# Side-chain edits to a minibinder against a winged helix-turn-helix protein

A phenylalanine projects from a helix of the target, a winged helix-turn-helix domain-containing protein from an Actinomycetes bacterium, offering a broad nonpolar face to an 82-residue minibinder. All structures described here are computer models, and the effects on binding are predicted from them rather than measured.

Target sequence: MDGQSAELTPTEFKLLYTLAQQPGRVATRDELLQKIWGRRETHRDRTVDVFVGRLRDKIDRRASKHTFVQTRYGVGYKLEAVPK

Starting binder: MSREEVIRYFQDIFLVLLIIAYEMTGVSEEARREFRRLFKEFYEAVEEAEEDPEALREAARILERMMRYLIRLRRELEKEKQ

That phenylalanine, target F13, initially lies against binder Q11 on helix 1 and F39, F42 and Y43 on helix 2. Further along helix 1, binder I19, Y22 and E23 gather around a second ring, target F68. Each trial edits the best binder so far, called the parent, and position numbers always refer to the binder.

Trial 1. Changing Q to R at position 11, E to A at position 23 and E to K at position 48 is predicted to stabilize the complex. The longer arginine keeps target F13 and also reaches L8 and P10. That wider coverage may outweigh the hydrogen bond to target H66 that alanine gives up, and others lost by binder R8 and D12. Binder F14 also gains target L16 and Y17, while position 48 has no lasting contact. All three edits are carried forward.

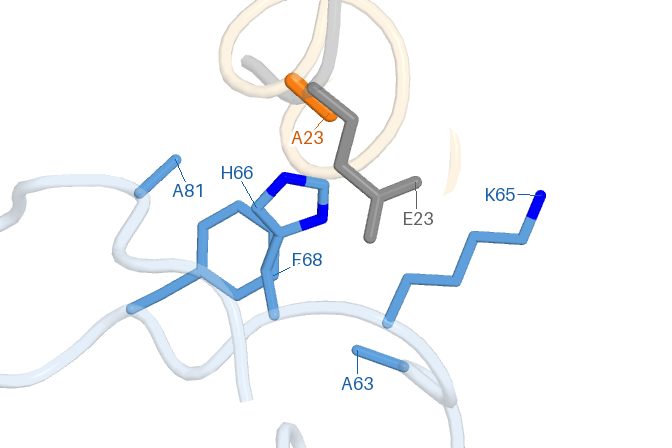
E to A at position 23 near target H66, F68 and A81, with the old side chain gray, the new one orange and target residues blue. Throughout, dashed lines are the polar contacts of just the one model drawn; some don't hold up in repeat predictions, and the text doesn't count them.

Trial 2. Together, F to L at position 14, L to F at position 18, A to V at position 23 and F to N at position 39 are predicted to destabilize the complex strongly. The variant cannot be placed reliably on the target, so its contacts are unknown. In the parent, binder F14 and L18 share target L16, and moving the aromatic bulk one helical turn may spoil that fit.

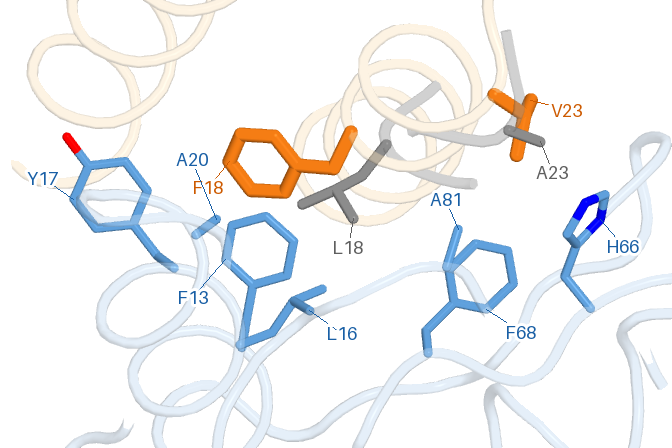
A to V at position 23 and L to F at position 18, with target L16, A20, H66 and F68.

Trial 3. R to Q at position 8, F to Y at position 39 and K to A at position 81 are predicted to destabilize the complex greatly, leaving no dependable binding geometry. The old contacts explain little: binder R8 only grazes target E7, binder F39 only grazes target Y17, and binder K81 on helix 3 has no steady partner.

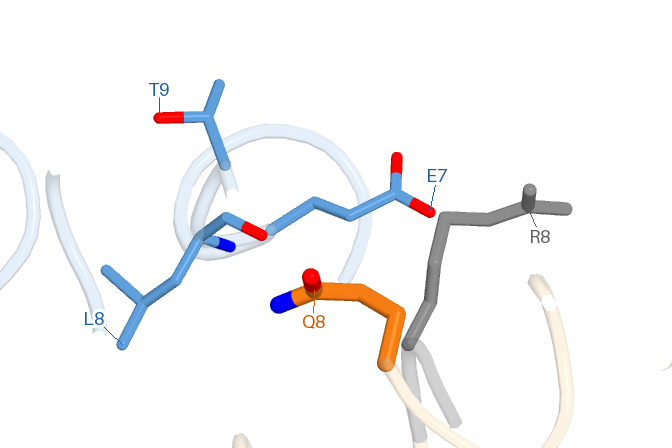
R to Q at position 8, superimposed on the parent's pose beside target E7, L8 and T9.

Trial 4. A large destabilization is predicted for R to I at position 8, F to V at position 14 and Y to H at position 22. The parent's Y22 hydrogen-bonds to the backbone of target A20 and rests against P23, F68 and L79. The smaller, more polar histidine may cover this patch poorly, and valine may not span target F13, L16 and Y17 as binder F14 does. The new arrangement is too uncertain to check either idea.

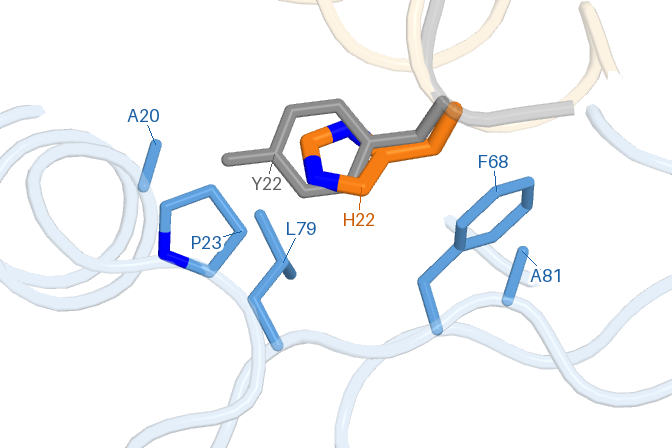
Y to H at position 22 among target A20, P23, F68 and L79.

Trial 5. The pair R to L at position 11 and F to E at position 14 is predicted to destabilize the complex severely, and no credible placement emerges. Both original side chains touch target F13. Glutamate would bring a charge into largely nonpolar surroundings, probably at the cost of shedding water, while leucine lacks arginine's reach.

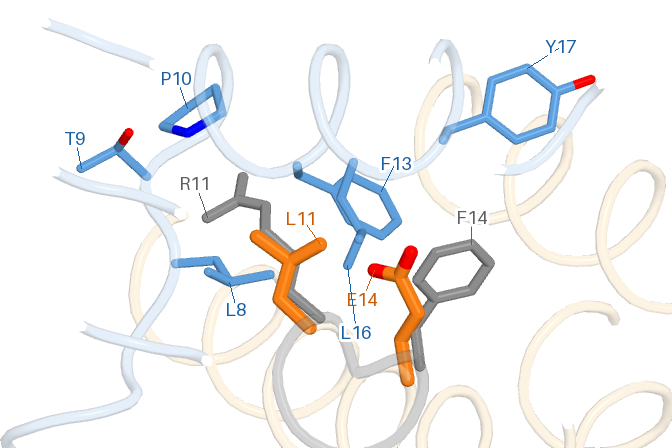
R to L at position 11 and F to E at position 14, overlaid on the parent's pose near target P10, F13, L16 and Y17.

Trial 6. With R to Q at position 8, M to L at position 24 and K to E at position 40, the complex is predicted to be strongly destabilized, its geometry unresolved. Binder K40 lies against target Y17, where a shorter side chain of opposite charge may fit badly. Binder M24, in a loop, has no regular target contact, and the edit at position 8, shared with trial 3, could also contribute.

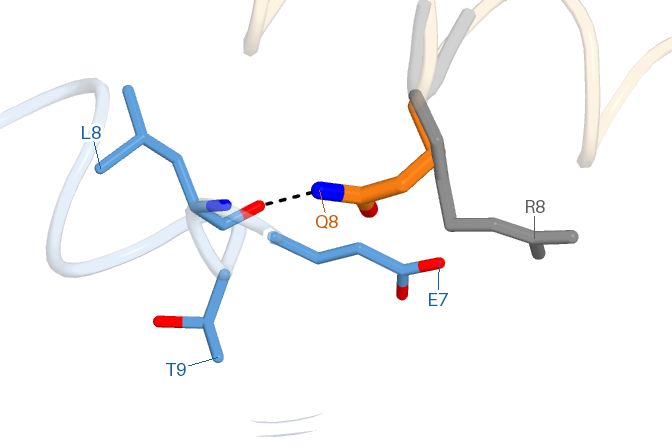
R to Q at position 8 next to target E7, L8 and T9.

Trial 7. Combining I to V at position 19, R to K at position 36, Y to Q at position 43 and E to A at position 47 is predicted to destabilize the complex sharply. No trustworthy new contacts are available. Losing the ring of binder Y43, which covers target F13, K14 and Y17, is a plausible cause, although the other edits also alter residues that touch the target.

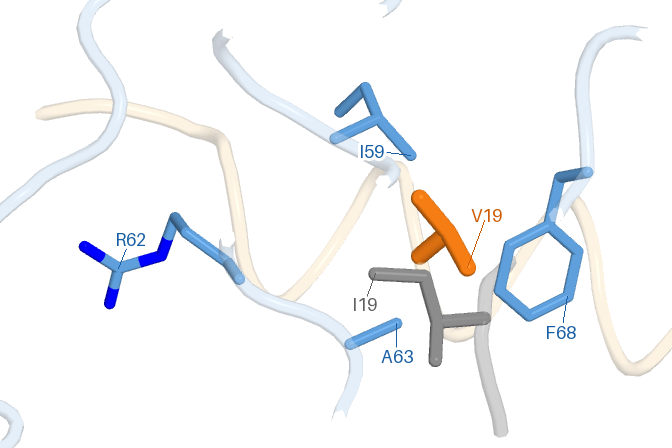
I to V at position 19 with target I59, R62, A63 and F68.

Trial 8. The pair L to V at position 18 and I to V at position 19 is predicted to stabilize the complex. Position 18 trades target L16 and L79 for A20, and position 19 keeps target F68 while releasing I59, R62 and A63. Meanwhile binder A23 settles against target F68, and the backbone of binder R36 hydrogen-bonds to target Q21. Smaller nonpolar side chains may therefore let other parts of the binder sit closer. This variant becomes the parent.

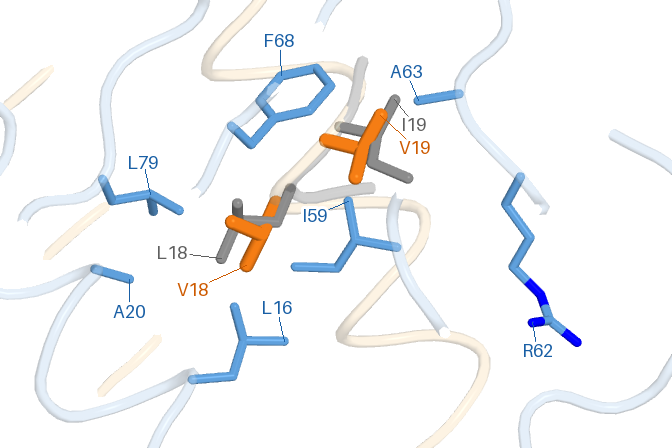
I to V at position 19 and L to V at position 18, with target L16, A20, I59, F68 and L79.

Trial 9. Editing R to Q at position 11, L to R at position 15 and E to M at position 47 is predicted to destabilize the complex greatly, and the binder finds no convincing seat. The parent's L15 faces target L8, L16 and I59, a hydrophobic cluster likely to resist a buried charge. Glutamine may also surrender the extra reach of binder R11.

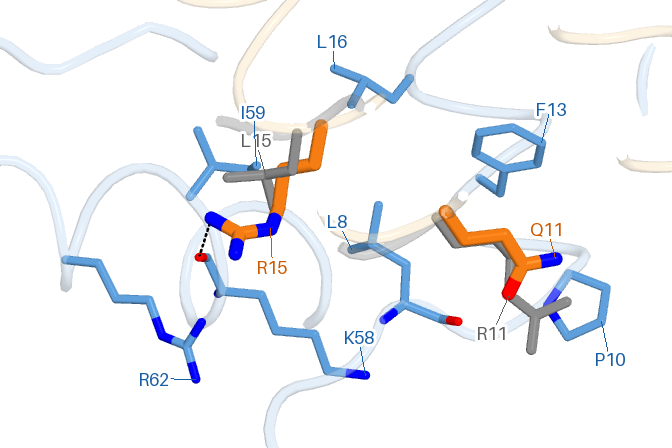
L to R at position 15 and R to Q at position 11, near target L8, F13, L16 and I59.

Trial 10. For L to A at position 15, F to H at position 39 and Y to I at position 43, the prediction is a strongly destabilized complex of uncertain structure. Alanine would withdraw from the cluster around target L8, and isoleucine cannot offer target F13 and Y17 the flat face of tyrosine. Neither effect can be separated from that of the more polar ring at position 39.

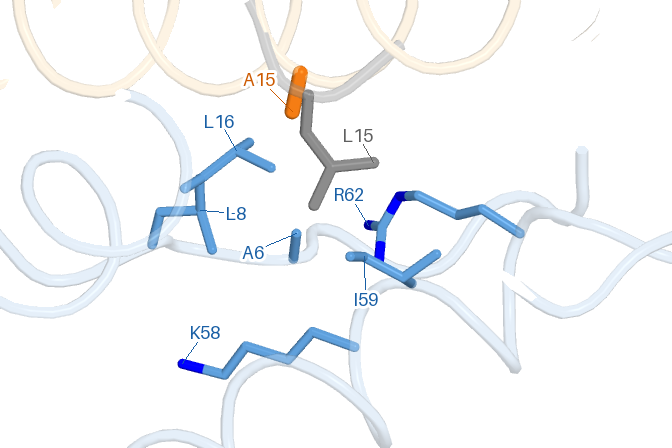
L to A at position 15, laid over the parent's pose beside target L8, L16 and I59.

Trial 11. L to I at position 15, Y to I at position 22 and A to M at position 23 are predicted to leave the stability of the complex essentially unchanged. Position 15 keeps its partners. Position 22 loses its hydrogen bond and now meets only target L79 and A81, while methionine reaches target H66 as well as F68. Gains and losses may cancel, and the parent is retained.

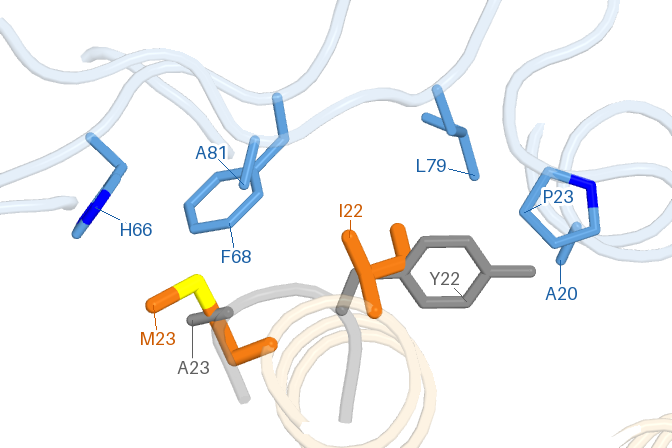
Y to I at position 22 and A to M at position 23, with target H66, F68, L79 and A81.

Trial 12. Changing A to T at position 23 and Y to W at position 43 is predicted to destabilize the complex severely, with no reliable model of the new interface. Tryptophan is aromatic but may be too bulky for tyrosine's place against target F13, K14 and Y17. Threonine, branched and less favorable in helices, could also sit awkwardly at target F68.

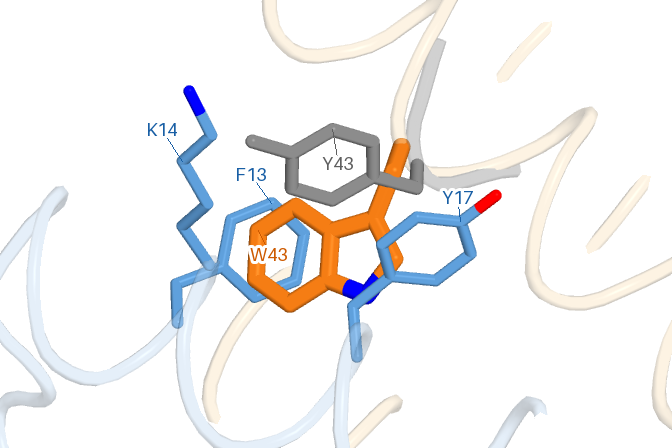
Y to W at position 43, superimposed on the parent's pose at target F13, K14 and Y17.

Trial 13. D to E at position 12, A to S at position 23, R to F at position 36 and E to G at position 47 are jointly predicted to destabilize the complex strongly. Binder D12 hydrogen-bonds to target S5 and the backbone of E7 and L8. The longer glutamate exchanges this network for a salt bridge with target R62 and approaches the like charge of target E7, probably a poor trade. Phenylalanine meets target Y17, A20 and Q21, but the hydrogen bond to Q21 disappears. Serine only skims target F68, and glycine may loosen helix 2.

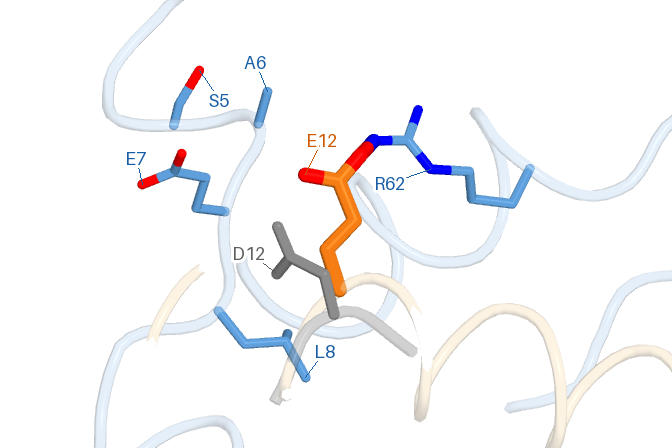
D to E at position 12 with target S5, E7, L8 and R62.

Trial 14. A large destabilization of the complex is predicted with F to Y at position 39 and K to P at position 40. Both original residues lie near target Y17, but their replacements cannot be located with confidence. The added hydroxyl may lack room or a partner, and proline could reshape helix 2.

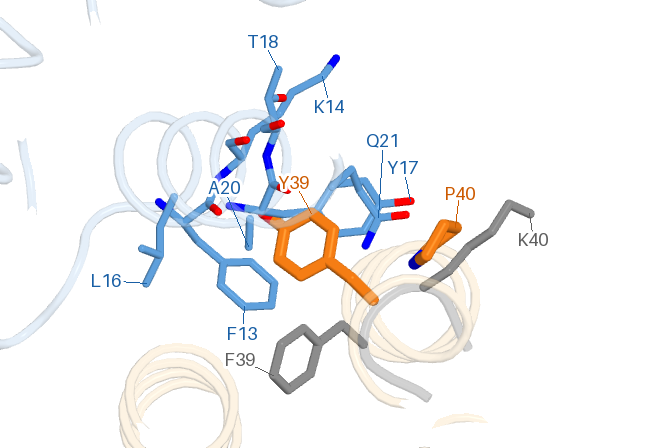
F to Y at position 39 and K to P at position 40, overlaid on the parent's pose near target Y17, A20 and Q21.

Trial 15. The set R to Y at position 11, D to W at position 12, L to M at position 15 and R to Y at position 36 is predicted to destabilize the complex greatly. No clear binding mode remains. Large rings replace three charged interface residues, and tryptophan seems unlikely to reproduce the compact hydrogen bonding of aspartate to the target loop from S5 to L8.

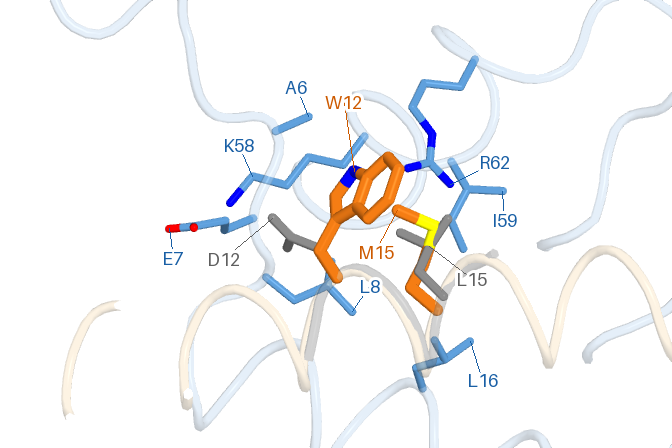
L to M at position 15 and D to W at position 12, with target E7, L8, I59 and R62.

Trial 16. Together, L to A at position 15, Y to L at position 22, A to E at position 23 and K to P at position 40 are predicted to stabilize the complex. Glutamate restores the hydrogen bond to target H66, and leucine keeps target F68 and L79 without tyrosine's hydrogen bond. Alanine and proline touch the target only lightly, yet binder F39 gains target Y17 and binder F42 gains target F13, suggesting a better seated helix 2. The edits at positions 15 and 40, seen in trials 10 and 14, are thus tolerated in this company. All four pass into the parent.

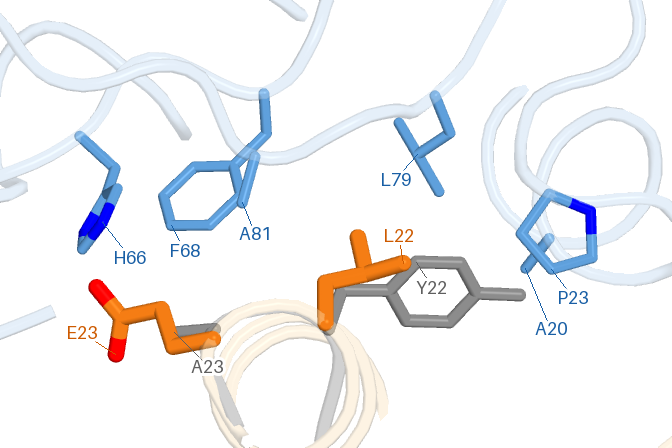
Y to L at position 22 and A to E at position 23, with target P23, H66, F68 and L79.

Trial 17. L to Y at position 22, E to Y at position 23 and F to W at position 39 are predicted to destabilize the complex sharply. Binder Y22 regains its bond to the backbone of target A20, but position 23 loses its hydrogen bond to target H66, and neither tyrosine rests on target F68. Tryptophan keeps target A20 and loses Y17, while binder R36 lets go of target Q21. The added bulk may prevent a close fit.

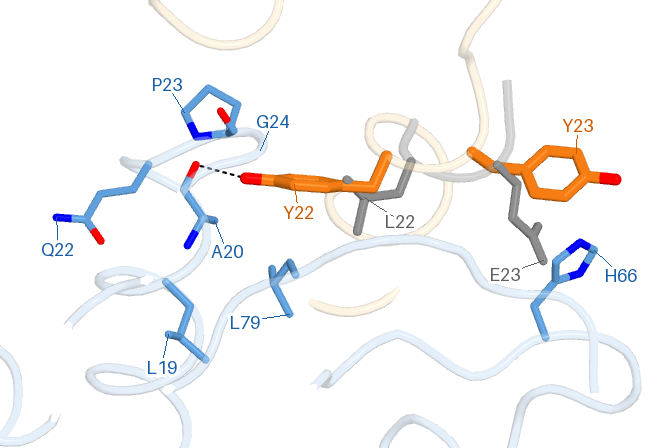
L to Y at position 22 and E to Y at position 23, near target A20, P23, H66 and L79.

Trial 18. With F to Q at position 39 and V to L at position 46, the complex is predicted to be strongly destabilized, and the binder's placement becomes uncertain. Glutamine removes a ring from target Y17 and A20, and leucine may crowd target F13 where valine fits. Either could be responsible.

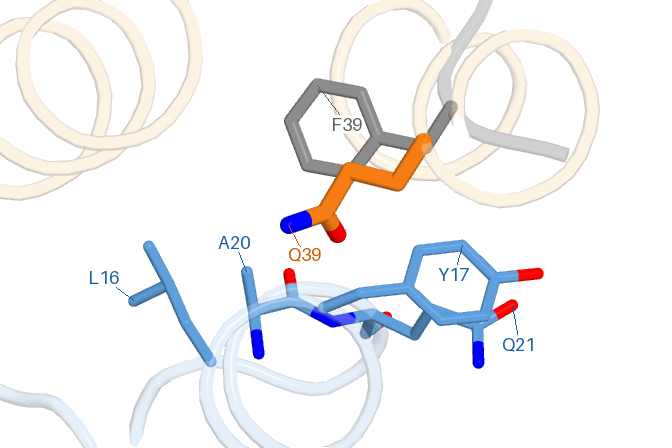
F to Q at position 39, laid over the parent's pose beside target Y17, A20 and Q21.

The best design overall comes from trial 16 and also carries R11 and K48 from trial 1 and both valines from trial 8. Its interface is modelled with confidence, and its complex is predicted to be far more stable than the starting one.

Final binder: MSREEVIRYFRDIFAVLVVIALEMTGVSEEARREFRRLFPEFYEAVEKAEEDPEALREAARILERMMRYLIRLRRELEKEKQ

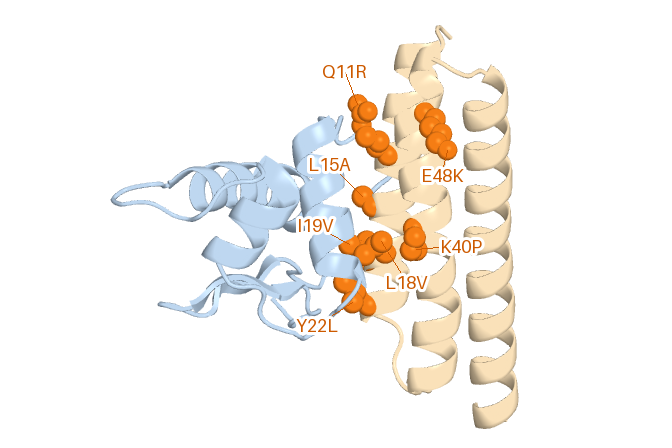
The whole final complex, with the target pale blue, the binder pale orange and side chains that differ from the start as orange spheres.

Because every trial combines edits, preferences at single positions are inferences. The predictions favor nonpolar cover for target F13 and Y17, supplied by the rings of binder F14, F39, F42 and Y43 together with V46. Along helix 1 they favor modest nonpolar side chains: binder V18 against target A20, and binder V19 and L22 against target F68, with alanine, leucine or isoleucine tolerated at position 15. Around this core they favor hydrogen-bonding residues: binder R11 and D12 at the loop containing target L8, binder E23 at target H66, and binder R36 at target Q21. They disfavor combinations that put charge at position 14 or 15, enlarge D12, or replace the binder's R8, R11, F14, R36, F39 or Y43, in several cases even with a close chemical relative.